Student: The target is an HTH araC/xylS-type domain-containing protein: MKEKRVSALNAEIAEKRRLMRAAYGKACISPTELAAEVGYSPHARFGDMWAQRNGIPPVQLGPRKRVYEIDLVAKAIVQARGMC
The starting antibody Fv is: VH: EVQLQQSGPELVQPGASVKISCKTSGYTNTGYAIHWVKQSHGKSLEWIGGIVLSTGVVSYKQSFKDKATLTVDKSSSTAYMELNSLTSEDSAVYYCATDENDYWGQGTLVTVSA VL: DILLTQSPAILSVSPGERVSFSCRASQSVDDMLHWFQQRINGSPRLLIEYANTLASGIPSRFSGSGSGTDFTLTINSVESEDIADYYCQQLDPISTTFGSGTKLEIK

This is the structural model for those sequences.
Amino acid sequence: MKEKRVSALNAEIAEKRRLMRAAYGKACISPTELAAEVGYSPHARFGDMWAQRNGIPPVQLGPRKRVYEIDLVAKAIVQARGMC
Amino acid sequence: EVQLQQSGPELVQPGASVKISCKTSGYTNTGYAIHWVKQSHGKSLEWIGGIVLSTGVVSYKQSFKDKATLTVDKSSSTAYMELNSLTSEDSAVYYCATDENDYWGQGTLVTVSA
Amino acid sequence: DILLTQSPAILSVSPGERVSFSCRASQSVDDMLHWFQQRINGSPRLLIEYANTLASGIPSRFSGSGSGTDFTLTINSVESEDIADYYCQQLDPISTTFGSGTKLEIK
Repeated sequence: MKEKRVSALNAEIAEKRRLMRAAYGKACISPTELAAEVGYSPHARFGDMWAQRNGIPPVQLGPRKRVYEIDLVAKAIVQARGMC
Repeated sequence: EVQLQQSGPELVQPGASVKISCKTSGYTNTGYAIHWVKQSHGKSLEWIGGIVLSTGVVSYKQSFKDKATLTVDKSSSTAYMELNSLTSEDSAVYYCATDENDYWGQGTLVTVSA
Repeated sequence: DILLTQSPAILSVSPGERVSFSCRASQSVDDMLHWFQQRINGSPRLLIEYANTLASGIPSRFSGSGSGTDFTLTINSVESEDIADYYCQQLDPISTTFGSGTKLEIK
């Protein structure tokens, strides 16, 4: 019942994580890369806004440099599909 | 410190294609994007599309989707825009810019004439 | 697409005067609006980002205000080097557009 649906969701998340890590060749992506990944025009502000809306905290690398963990982004992308 | 150097002016015949380059320097992170903008003589600016340098993922304004093709060569940090099936309406200066629009290339004049 | 209407098309002022440029959006763009300067034969130059933030290296005589649909760029004391065209740009996740521009002339 509900357990089968959760297992299928977890498998989708694992596959999305695998695909994204392979595509980018790294564990974190920029706000600009995130914007493009979710179908927005590639501006950093849109990646930041999407991450904030989905509760994904940035990893701060400097005053104006931040990245987002692929594993969190991939999970959020798959979960957003399921909400519709 | 960031510089965008575009290829030189082009004089082409109707129906031809042209490929414009935008070489980036001082831009050490491949996570950034390059945007392309058209400016017809004495007119405002039109956004054409953008490309992510690290992945080559593109976004196009709908009206340019069948006119322009954006690509990137990651090894040379160079973005390209190809314009196909040129007409006089494509005569313009074309700019590349960084994803925050804070650095712009010098522009490439494309003139389409019989 | 979001339409940006800039008015007037031409502003003529004397050196030292205060001048304001208007940009009006057909729907709310929140603070997602940039202002650019373009001198003759030059590339666009970012002046103001996100409605009111002065871009790096831009003189403090430039300022921006507004949100939603009505935006203003102001030069508090015009200098001869400010002769240029001025454009607003809105950013939207799907499409990005520019205003029609306002030409600044010095009498």

Tutor: The structures and binding effects, however plausible, are computed rather than measured.

Student: Numbering each chain sequentially, does VH I51F/S54K weaken or strengthen binding?

Tutor: It greatly weakens predicted binding. In CDR-H2, VH Ile51 grazes target Pro42, and VH Ser54 hydrogen-bonds to target Glu33. The variant cannot be placed reliably, so its contacts offer no explanation.

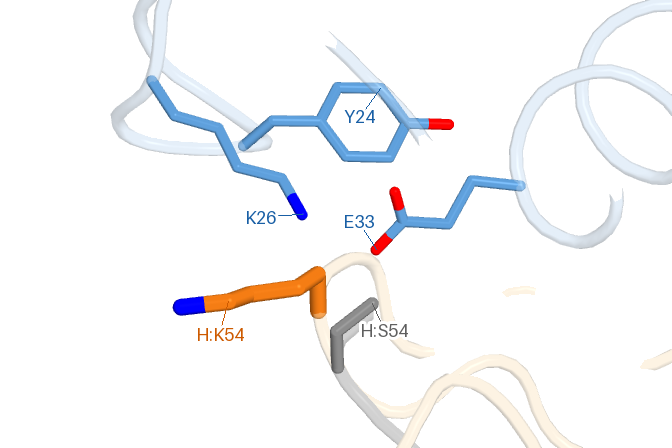
VH S54K, with the old side chain gray, the new one orange, and target Tyr24, Lys26 and Glu33 blue. Here and below, any dashes link polar atoms that lie close in one sampled model; a bond that most other predictions lack is treated as absent in the text.

Student: Would VH Y32H with VL P93D compromise the binder's hold?

Tutor: Yes, the predicted hold loosens. VH residue 32 still skims target Thr32. In CDR-L3, VL Asp93 keeps proline's packing against target Tyr40 and Phe46 and its backbone bond to Ser41. A charge may suit those aromatic rings poorly, but neither substitution is isolated.

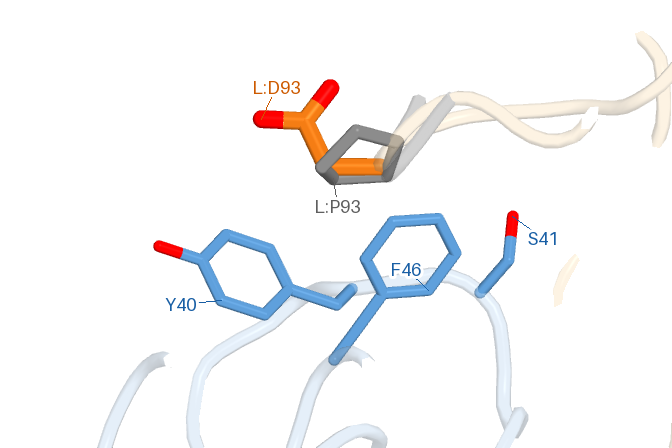
VL P93D beside target Tyr40, Ser41 and Phe46.

Student: Does VH A33I with VL P93V strengthen or weaken the complex?

Tutor: It weakens the modelled complex sharply, leaving no trustworthy placement. VH Ala33, in CDR-H1, rests against target Pro42, where a branched isoleucine may not fit, and VL Pro93 is lost too.

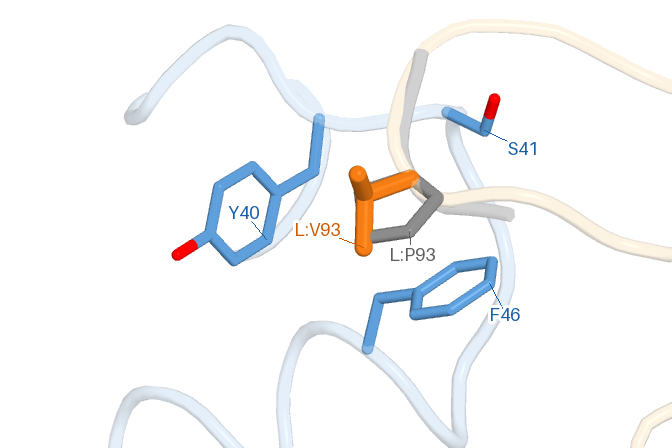
VL P93V beside target Tyr40, Ser41 and Phe46.

Student: Does VH G50Q/S59R weaken or strengthen binding?

Tutor: Predicted binding is much weaker. Both original CDR-H2 residues lightly touch target Pro42, and VH Ser59 also brushes target Ser41. Long side chains may crowd that loop, though the new arrangement is too uncertain to tell.

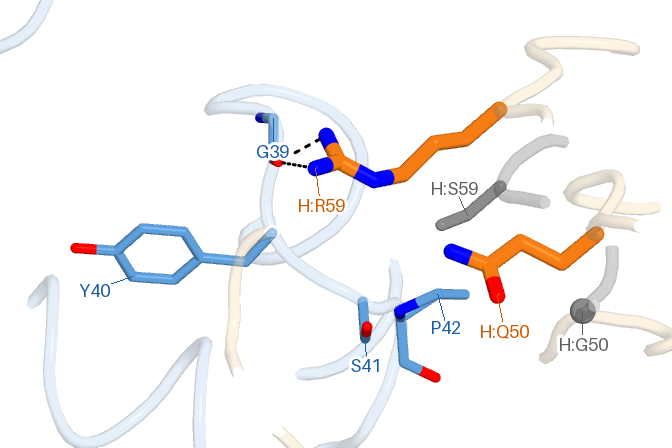
VH G50Q/S59R near target Gly39, Tyr40, Ser41 and Pro42.

Student: Would VH V57T with VL D92S compromise the hold?

Tutor: Unlikely; it is predicted to tighten, and this becomes the working design. VH Thr57 settles against target Ala36, which valine hardly reached. VL Ser92, like aspartate, only grazes target Ser41 and Phe46. Closer packing or the removal of a charge could be responsible.

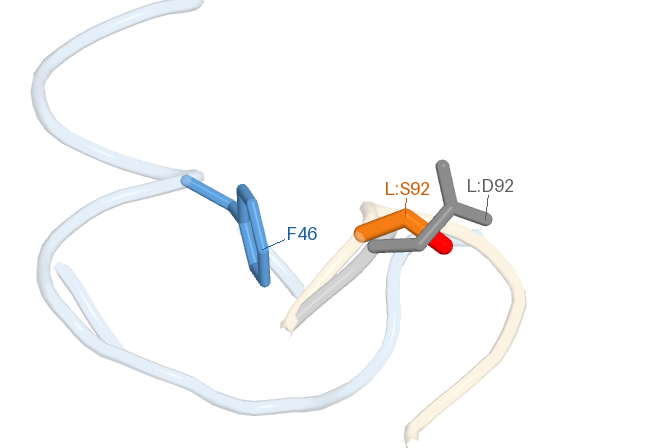
VL D92S beside target Phe46.

Student: Does VL Y50R/P93T strengthen or weaken the complex?

Tutor: It greatly weakens the predicted complex. VL Tyr50, in CDR-L2, lies against target Arg45; arginine puts a like charge there, and the salt bridge from VL Asp31 to that residue disappears. VL Thr93 gives up target Tyr40 and Ser41, which VL Ile94 picks up, and scarcely reaches target Phe46.

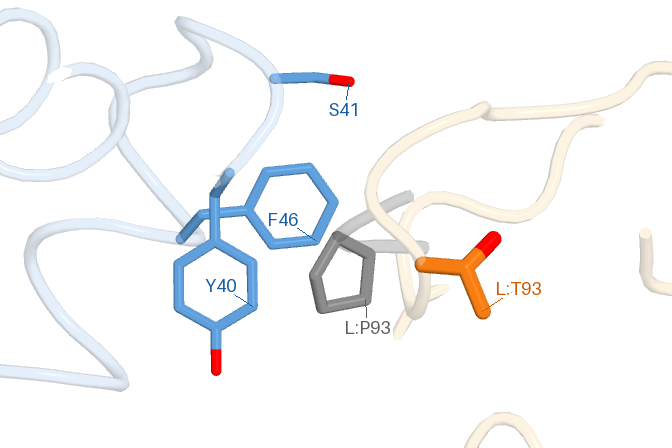
VL P93T beside target Tyr40, Ser41 and Phe46.

Student: Is binding weaker or stronger with VH A33F and VL P93Y?

Tutor: Far weaker, by prediction. VL Tyr93 keeps proline's contacts, VH Phe33 reaches target Thr32 as well as Pro42, and contacts form elsewhere. However, VH His35 loses its hydrogen bond to target Pro42's backbone and its packing against Pro42 and His43. The bulky phenylalanine may push that loop away.

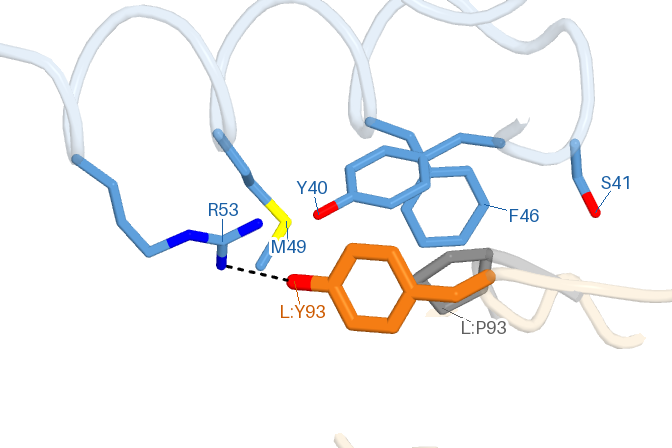
VL P93Y with target Tyr40, Ser41, Phe46, Met49 and Arg53.

Student: Would VH N29D/D99S loosen the hold?

Tutor: Unlikely; the computed hold tightens, and both substitutions join the working design. In CDR-H1, VH Asp29 turns a glancing contact with target Lys65 into a salt bridge. In CDR-H3, VH Ser99 releases target Thr32 but keeps the backbone bond to target His43, while VH Glu100 gains a hydrogen bond to target Ala44's backbone. The charge pair plausibly helps, though it is not tested alone.

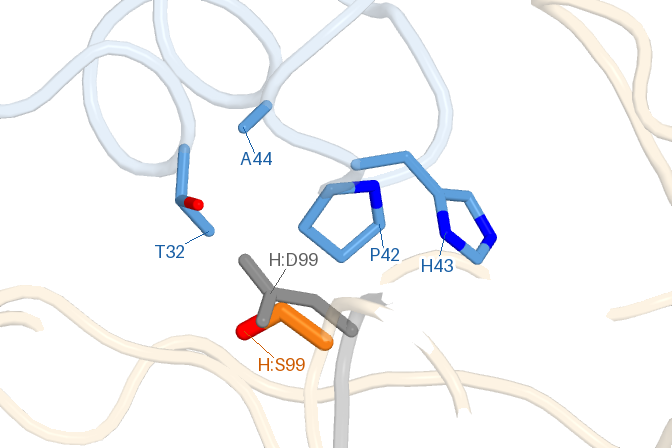
VH D99S with target Thr32, Pro42, His43 and Ala44.

Student: Does VH A33L with VL S92A strengthen or weaken the complex?

Tutor: It weakens the predicted complex severely, with no dependable structure. VL Ser92 makes only faint contacts, so suspicion falls on once more enlarging VH Ala33 against target Pro42.

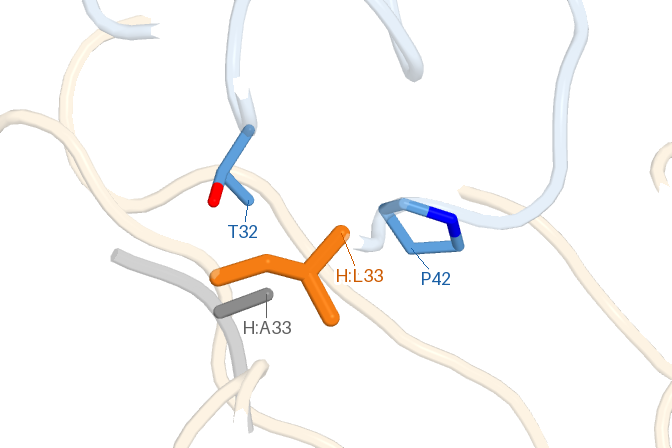
VH A33L beside target Thr32 and Pro42.

Student: Does VH S54R with VL P93S weaken or strengthen binding?

Tutor: Expected binding falls steeply. VH Arg54 trades serine's hydrogen bond with target Glu33 for a salt bridge, but lies against target Tyr24 and the like-charged Lys26. VL Ser93 loses target Phe46, and VH Val52 loses target Pro42. Repulsion and lost packing may outweigh the new contacts.

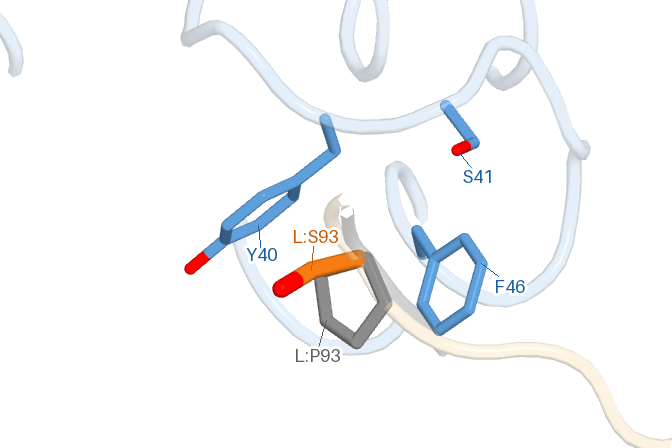
VL P93S beside target Tyr40, Ser41 and Phe46.

Student: Would VH G31S/S99D compromise the hold?

Tutor: Unlikely; the predicted hold stays about the same, and the working design is unchanged. VH Ser31 keeps the backbone bond to target Ser30, adding a hydrogen bond to Lys26 and packing against Glu33. VH Asp99 recovers target Thr32. In this round, extra contacts bring no clear benefit.

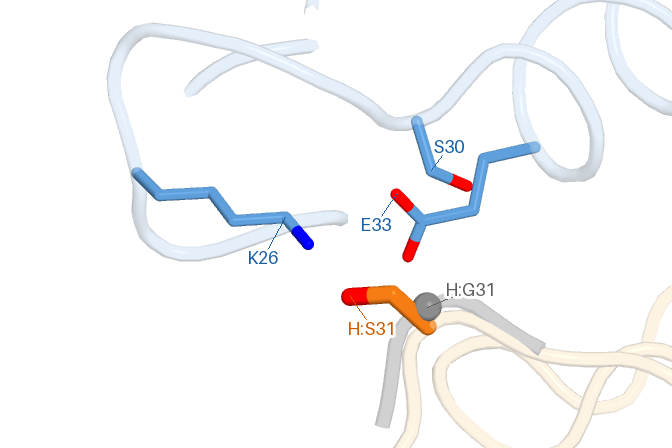
VH G31S with target Lys26, Ser30 and Glu33.

Student: Does VH S99E with VL S92D strengthen or weaken the complex?

Tutor: It weakens the modelled complex. VH Glu99 hydrogen-bonds to target Thr32 and Ala44's backbone, but VH Glu100 loses its own bond to that backbone. VL Asp92 restores a charge without adding contacts. Either that charge or competition between the neighboring glutamates could be the cost.

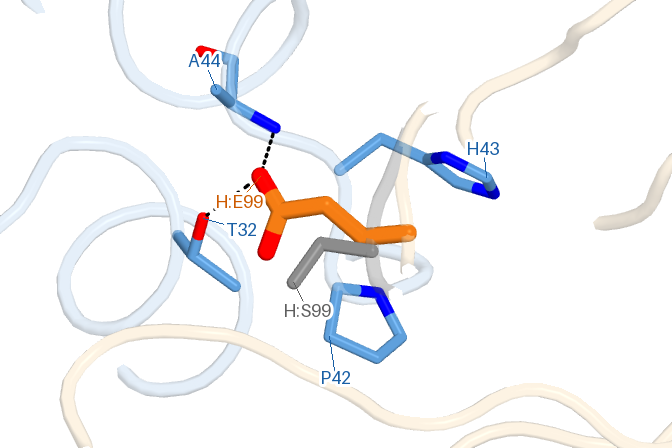
VH S99E with target Thr32, Pro42, His43 and Ala44.

Student: Is binding weaker or stronger with VH S99L and VL P93Y?

Tutor: It is predicted to be much weaker. VH Leu99 loses the backbone bond to target His43 and finds no lasting replacement. VL Tyr93 retains proline's contacts, and its loop adds backbone bonds to target Ser41, apparently without compensating.

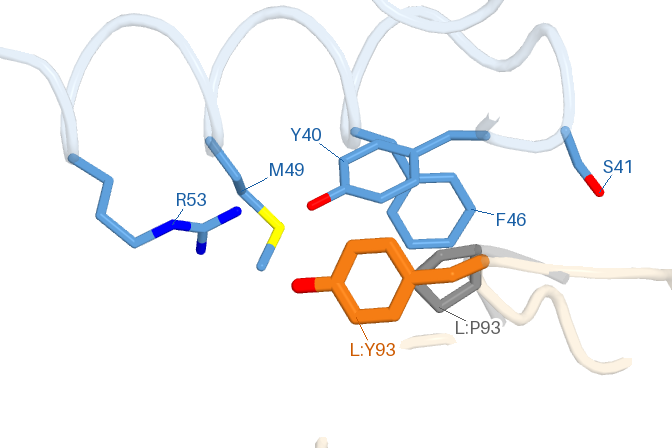
VL P93Y among target Tyr40, Ser41, Phe46, Met49 and Arg53.

Student: Would VH T55D with VL D31L compromise the hold?

Tutor: Yes, severely, according to the prediction. VH Asp55 keeps threonine's packing against target Tyr24 and adds a hydrogen bond, but approaches the negative target Glu37. In CDR-L1, VL Leu31 forfeits the salt bridge to target Arg45. Both probably worsen the match of charges.

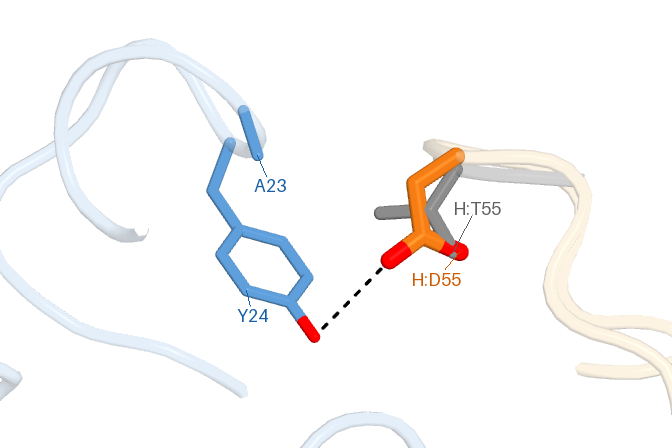
VH T55D beside target Ala23 and Tyr24.

Student: Does VH G50I with VL M32Q strengthen or weaken the complex?

Tutor: The computed complex is far weaker, and its geometry is uncertain. VL Met32 lies against target Arg45 and Phe46, where polar glutamine may serve less well. Enlarging VH Gly50 may again crowd target Pro42.

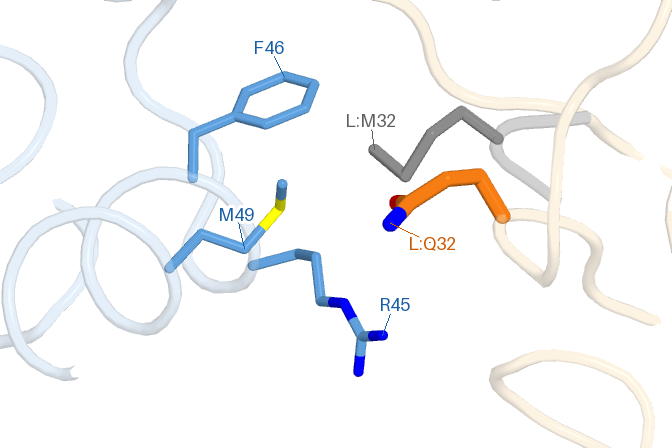
VL M32Q with target Arg45, Phe46 and Met49.

Student: Does VL D31L/T96I weaken or strengthen binding?

Tutor: It weakens predicted binding. VL Ile96 meets target His43, whereas threonine had no stable contact, but VL Leu31 again loses the salt bridge to target Arg45. The added packing seems not to repay that loss.

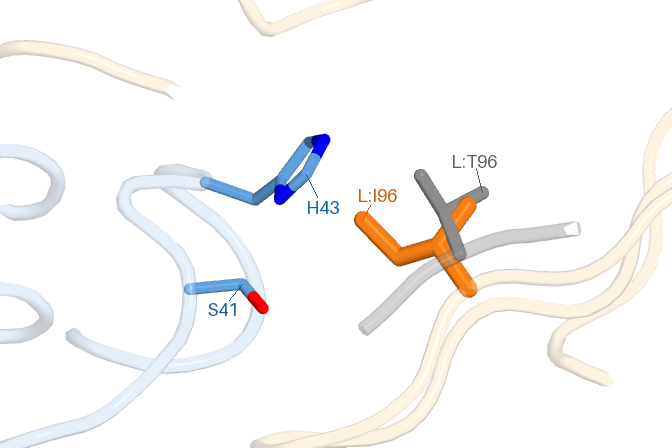
VL T96I beside target Ser41 and His43.

Student: Which design is best overall?

Tutor: The one carrying VH N29D/V57T/D99S and VL D92S. It is predicted to bind far better than the start, with moderate confidence in its interface: VH: EVQLQQSGPELVQPGASVKISCKTSGYTDTGYAIHWVKQSHGKSLEWIGGIVLSTGTVSYKQSFKDKATLTVDKSSSTAYMELNSLTSEDSAVYYCATSENDYWGQGTLVTVSA VL: DILLTQSPAILSVSPGERVSFSCRASQSVDDMLHWFQQRINGSPRLLIEYANTLASGIPSRFSGSGSGTDFTLTINSVESEDIADYYCQQLSPISTTFGSGTKLEIK

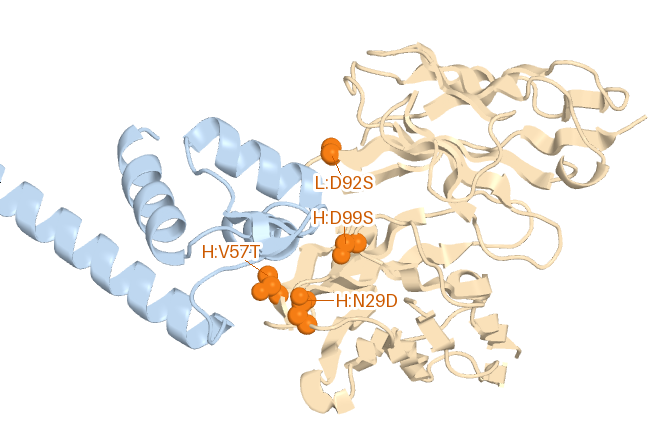
The whole final complex, target pale blue and binder pale orange, with side chains that differ from the start as orange spheres.

Student: What does this target want from a binder?

Tutor: The predictions favor a close fit around the target stretch from Tyr40 to Phe46, although paired substitutions make each preference an inference. Near target Pro42, they favor small VH Ala33 and Gly50, with VH His35 bonding to the target backbone. They favor nonpolar VL Pro93, Leu91 and Met32 around target Phe46, and serine or aspartate at VH 99 beside target His43.

Acidic VL Asp31 and VH Asp29 suit target Arg45 and Lys65, while compact, polar VH Ser54, Thr55 and Thr57 suit target Glu33, Tyr24 and Ala36. The predictions disfavor bulk beside target Pro42, replacing VL Pro93 or Asp31, and like charges near target Arg45, Lys26 or Glu37.